The target was a tetratricopeptide repeat-containing protein from Microbacteriaceae.

Target sequence: MLLRLLGRLDEAYEVANEAVRQARFTGDREQLLGARIRRAQVLQYQGKTDEAVVELTGCVDEARGREWTGLEAFAVQSRGKVHFDAGDYENALADMTAAVFLREKLGASPAEIQAALTAVAVVQSALEAQRASAWAPGSGSGSESRSEPNDEGGGDHA

Starting minibinder sequence: SPLEVIEAELFWFTDNPMLREAIRDFVREAEEAGEDDEIDVLERLIRLLERRLEEAREEGDEVNAVDITAAIVAAERRLERLRRRR

In silico complex, binder last:
């Protein structure tokens, strides 16, 4: 399993990197930016978190400067996912929220906006759980002495 | 719900419309079937994505191949986390 996954990531990186080289040769800068975002997503899964954030930040800045709002949304969303996987839920929330605003600006469908809002809600819940852990979990009421992890059996339809 | 989290992680990850539609349709079918075993659902999703990856490779579709591979990786990481907590 792990060795198979690493082989897929290496192959994906080679393909993504070739797409970057091809777009650079053709001079199609919009295609180039899209290829860079995709390559950075592969870097994230290779565990190169800081490198992915740096690349995606550059992609956000270029998309914004060129007024390519669709690519800006894609780059910001991708950076938010990198932050989320790294447990940086504050930066993840900022990026995912920004992506919603950008997709609204683009006139994205109601279904696409709802999916984006669902992702924001997932990040918000993770942030709240992280903050609750940091603030003396369990001692805030004093008398309940212990708790179990959340019971998954009760939440499926909620 | 577990299926909503899967959809959000994978759907939000990509801007590829074909892949987003495939994931949304797959999750909808799983919900309609009443499937609630997240591990089984992810294993089936990975098999679907692997078939789509082979098709993309045969057609020389590099953009789809990268996007599908990333989705497989994301699904496999989620699956690994779930198996460790069981």
């Amino acid at each position: 399993m792990l060795l198979r996954l690493l082989g897929r990531l290496d192959e994906a990186y080679e393909v993504a990197n070739e797409a970057v080289r091809q777009a650079r040769f053709t001079g199609d800068r919009e295609q180039l930016l899209g290829a860079r975002i995709r390559r950075a997503q592969v870097l994230q899964y290779q565990g190169k978190t800081d490198e992915a954030v740096v690349e995606l930040t550059g992609c956000v800045d270029e998309a914004r400067g060129r007024e390519w709002t669709g690519l800006e949304a894609f780059a910001v969303q991708s950076r938010g996912k990198v932050h989320f996987d790294a447990g940086d839920y504050e930066n993840a929330l900022a990026d995912m929220t920004a992506a919603v605003f950008l997709r609204e600006k683009l006139g994205a469908s109601p279904a696409e906006i709802q999916a984006a809002l669902t992702a924001v809600a997932v990040v918000q819940s993770a942030l709240e759980a992280q903050r609750a852990s940091a603030w003396a979990p369990g001692s805030g009421s004093g008398s309940e002495s212990r708790s179990e992890p959340n019971d998954e059996g009760g939440g499926d339809h909620a | 719900s577990p299926l909503e989290v899967i959809e959000a992680e994978l759907f939000w990850f990509t801007d590829n419309p074909m892949l987003r539609e495939a994931i949304r349709d797959f999750v909808r079918e799983a919900e309609e079937a009443g499937e609630d075993d997240e591990i089984d659902v992810l294993e089936r999703l990975i098999r679907l994505l692997e078939r789509r990856l082979e098709e993309a490779r045969e057609e020389g579709d590099e953009v789809n191949a990268v996007d599908i591979t990333a989705a497989i990786v994301a699904a496999e990481r989620r699956l690994e986390r779930l198996r460790r907590r069981r």

All structures and binding outcomes described here were predicted rather than measured.

Round 1 made F11M, E50D and E62Q in the binder. F11 had touched target A115, E50 had formed salt bridges with target R4 and R8, and E62 had rested on target V15. Against the target, these mutations made for an essentially unchanged predicted binder and were dropped. In a shifted pose, Q62 met target A19 and hydrogen-bonded to target Q22, perhaps offsetting losses where M11 disengaged and the shorter D50 kept only the R8 bridge.

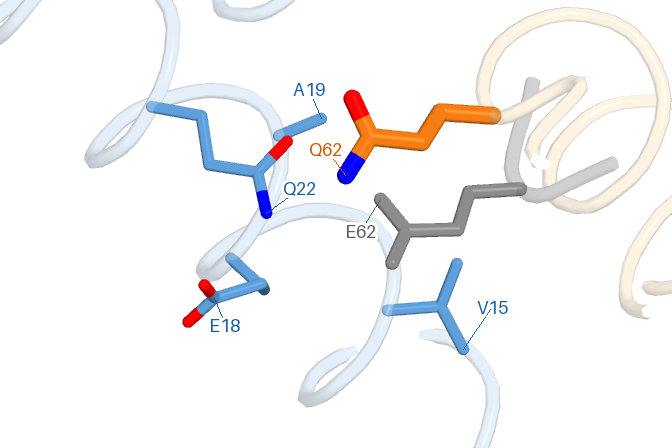
E62Q is shown with the old side chain gray, the new one orange, and target V15, E18, A19 and Q22 blue. Here and below, any dashes link polar atoms that lie close in one sampled model; the text goes by what most predictions agree on, which may be fewer bonds.

Round 2 tested E9D and W12F in binder helix 1. E9 had no steady partner, whereas W12 lay against target Q77, M96, A99, A116 and A119. Weaker binding was computed, and the pair was discarded. No reliable pose emerged to show which mutation was responsible.

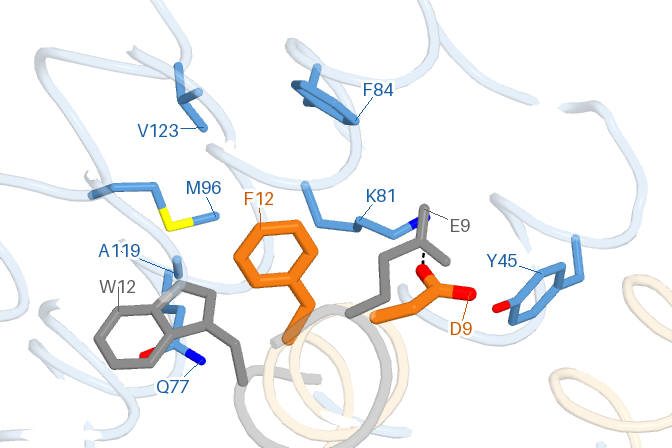
W12F and E9D are shown with target Q77, K81, F84, M96 and A119.

Round 3 combined A8T, E62P and R77Y. Binder A8 had touched target T118, E62 had touched target V15, and R77 had hydrogen-bonded to the backbone of target Y45. In predicted binding, the variant was about unchanged, and it was not kept. T8 met target A119, P62 lost contact, and Y77 lay against Y45 without the hydrogen bond, suggesting that bond was dispensable here.

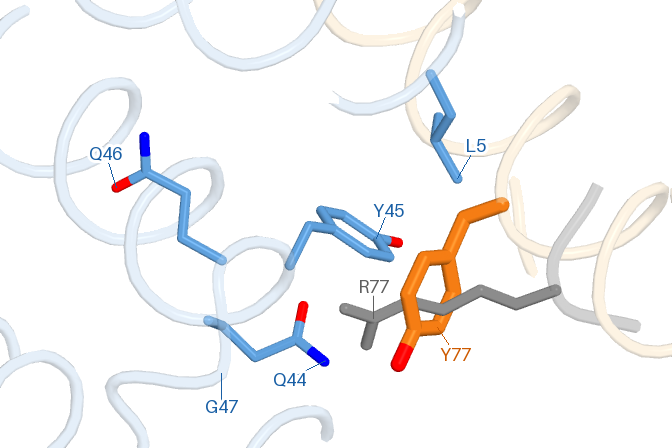
R77Y is shown with target L5, Q44, Y45 and Q46.

Round 4 placed E62A, E76R and R77E in binder helix 4. E62 and R77 had contacted target V15 and Y45, respectively, while E76 grazed target L5 and R8. According to the prediction, the variant bound worse than the working design and was rejected. Its pose was uncertain, although R76 may have been repelled by target R8.

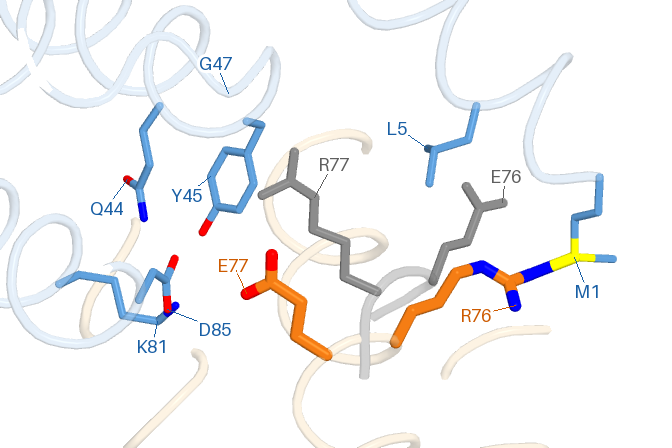
R77E and E76R are shown with target M1, L5, Y45 and D85.

Round 5 tried W12F, E62S and I68L. Binder W12 had occupied the patch around target M96, E62 had touched target V15, and I68 had no lasting contact. The mutations made for a binder of similar predicted strength, so the working design stayed. F12 touched only target A119 and S62 skimmed V15, suggesting that tryptophan's broader contacts were not essential.

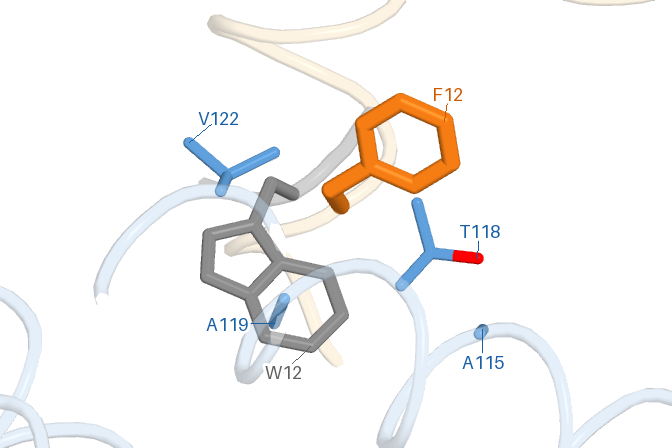
W12F is shown with target A115, T118, A119 and V122, the old binder laid onto the new pose.

Round 6 introduced R57H, I72W and E76K. Binder R57 had paired with target E11, I72 had rested on target R8, and E76 lay near that arginine. Much weaker binding was computed, and the set was dropped. Without a dependable pose, a lost salt bridge, crowding by tryptophan and repulsion between K76 and R8 all remained possible causes.

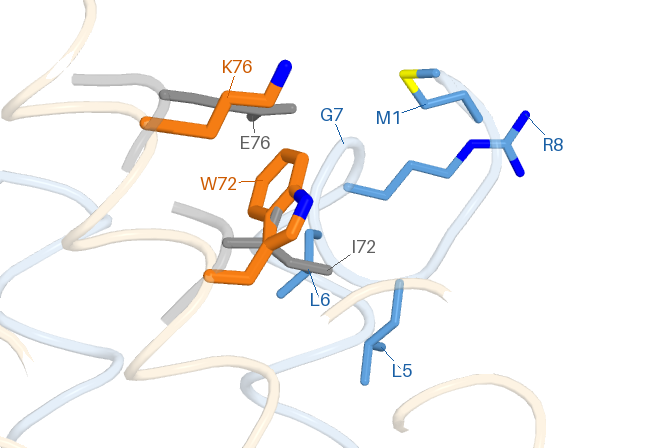
I72W and E76K are shown with target M1, L5 and R8.

Round 7 made F13N, E50D and V73K. Binder F13 had contacted target Q41, Y45 and K81, E50 had bridged to target R4 and R8, and V73 sat against target L5, L9 and Y45. Predicted binding was severely impaired, and the variant was discarded. No clear pose was found. Placing lysine in a nonpolar patch or removing the aromatic ring could have contributed.

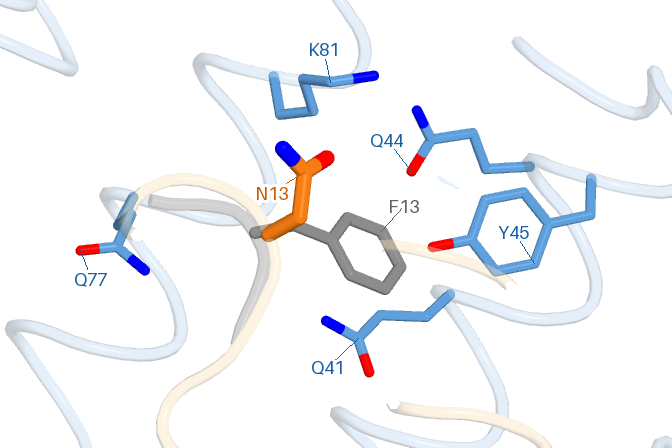
F13N is shown with target Q41, Y45 and K81.

Round 8 tested E50Q, R57Q and V66F. In binder helix 3, E50 had paired with target R4 and R8, and R57 with target E11; in helix 4, V66 touched target V15 and A16. The variant was predicted to bind worse than the working design and was not retained. Its pose was unresolved, but glutamine cannot form salt bridges, and phenylalanine may have been too bulky.

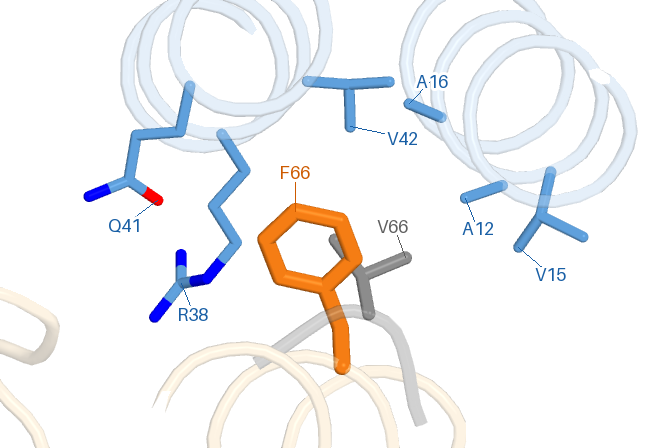
V66F is shown with target A12, V15, A16 and R38.

Round 9 combined W12F, R57K and A70L. Binder W12 had lain by target Q77 and M96, R57 had bridged to target E11, and A70 scarcely reached target Y45. Against the target, the mutations made for a far better predicted binder, which became the working design. The pose shifted: F12 met target K81 and F84, K57 kept the bridge, and L70 nestled against target Q41, V42 and Y45. Leucine plausibly filled space that alanine had left empty, although its effect was not isolated.

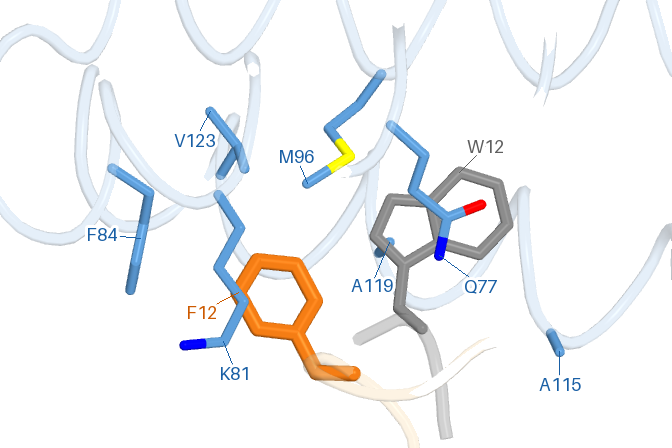
W12F is shown with target Q77, K81, F84 and M96.

Round 10 tried E21R, V63P and V66T. Binder E21 had no steady partner, V63 touched target R38, and V66 touched target V15 and A16. Computed binding was weaker, and the working design stood. R21 stayed unengaged and P63 retained the R38 contact, but T66 only brushed its neighbours, suggesting that a hydroxyl suited this largely nonpolar site poorly.

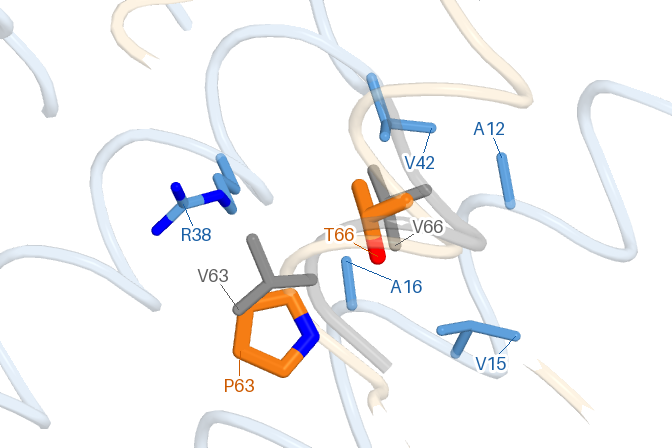
V66T and V63P are shown with target V15, A16, R38 and V42.

Round 11 introduced F12Y and E76I. Binder F12 had contacted target K81 and F84, while E76 touched target L5 and bridged to target R8. In predicted binding, the variant was impaired, and it was set aside. Y12 moved to target M96 and A119, with a backbone hydrogen bond to target Q77, and I76 met target M1 and L5. The lost salt bridge or the ring's departure from F84 may have outweighed these contacts.

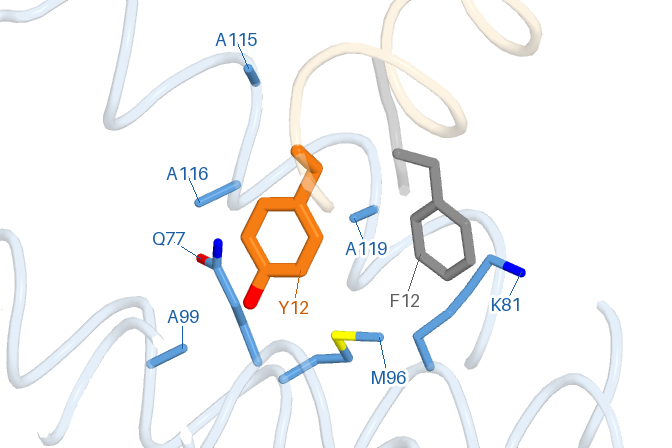
F12Y is shown with target Q77, K81, M96 and A119.

Round 12 made E35L in a binder loop and A65V in helix 4. Neither original residue had consistently touched the target. According to the prediction, the variant bound better than the working design, which it replaced. V65 reached target V15, probably extending the hydrophobic interface. L35 made no steady contact, though an indirect contribution could not be excluded.

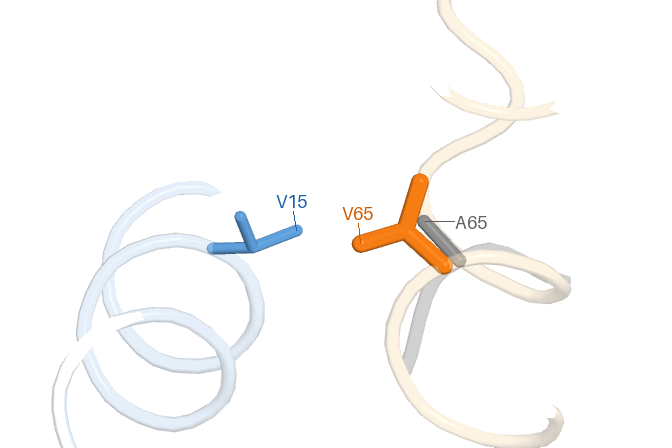
A65V is shown with target V15.

Round 13 tested F13Y, V63P and A74R. Binder F13 and A74 had only grazed target Y45, and V63 rested on target R38. The mutations made for a better predicted binder and were carried forward. Y13 formed a backbone hydrogen bond with target K81 and a hydrogen bond with target D85. R74 hydrogen-bonded to Y45 and formed a salt bridge with D85, while P63 stayed on R38. Supplying polar partners for the acidic D85 was a likely, though unisolated, source of the gain.

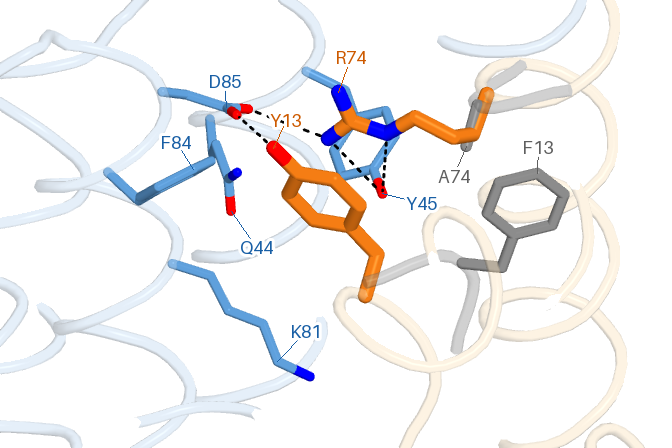
F13Y and A74R are shown with target Y45, K81 and D85.

Round 14 combined A22V, E62S and T69I. Binder A22 had no regular contact, E62 touched target V15 and A19, and T69 touched target R8 and A12. Essentially unaltered binding was computed, and the set was not adopted. V22 remained unengaged, and S62 loosened its contacts while I69 added target E11, so small effects may have cancelled.

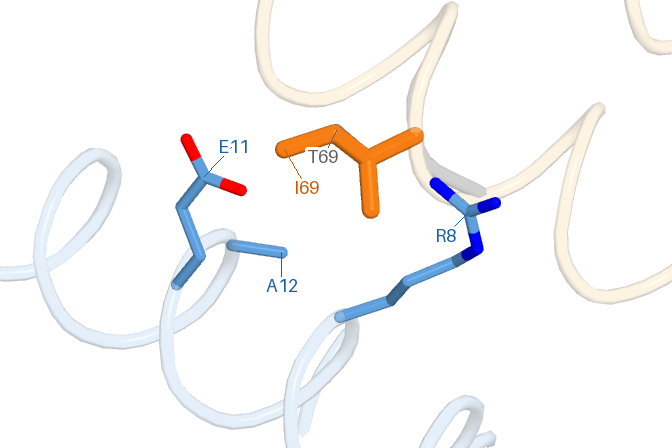
T69I is shown with target R8, E11 and A12.

Round 15 tried F12H, D15Y and D67Y. Binder F12 had settled among target F84, M96, A119, V122 and V123. D15 had hydrogen-bonded to target Q77 and bridged to target K81, and D67 had paired with target R38. Predicted binding was impaired, and the variant was rejected. In a shifted pose, H12 left the hydrophobic pocket, Y15 engaged target R103, and Y67 lay against target R38 and F74. The vacated pocket and the loss of the aspartates' salt bridges probably outweighed the new contacts.

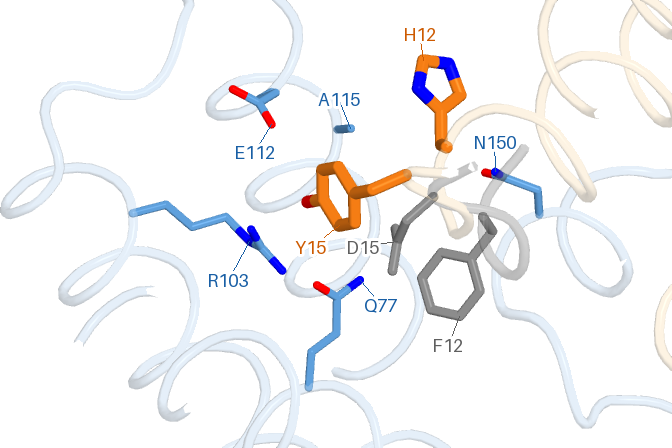
F12H and D15Y are shown with target Q77, R103 and N150, the old binder laid onto the new pose.

The best design came from round 13 and was predicted to bind far better than the start, with a confidently modelled interface. It carried W12F, F13Y, E35L, R57K, V63P, A65V, A70L and A74R.

Final sequence: SPLEVIEAELFFYTDNPMLREAIRDFVREAEEAGLDDEIDVLERLIRLLERRLEEAKEEGDEPNVVDITLAIVRAERRLERLRRRR

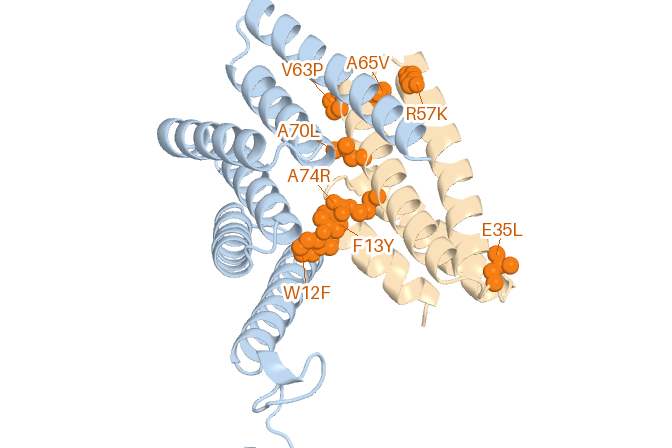
The final complex is shown with the target pale blue, the binder pale orange, and side chains that differ from the start as orange spheres.

Overall, the predictions favored a nonpolar face on binder helix 4: valines at 65 and 66 against target V15 and A16, leucine at 70 against target Q41, V42 and Y45, and valine at 73 against target L9 and Y45. On helix 1, they favored phenylalanine at 12 in the pocket lined by target F84 and M96. Around these sites, the preferred binder residues were polar and complementary: Y13 and R74 for target D85, D15 for target K81, D67 for target R38, E50 and E76 for target R8, and a positive residue at 57 for target E11. Binder position 62 tolerated several side chains.

The predictions disfavored variants with polar or bulky residues at binder position 66, tryptophan at 72, lysine at 73, asparagine at 13, or tyrosine or histidine at 12, as well as those that removed or reversed the complementary charges. Because every round changed several residues, these preferences for individual positions remained inferences.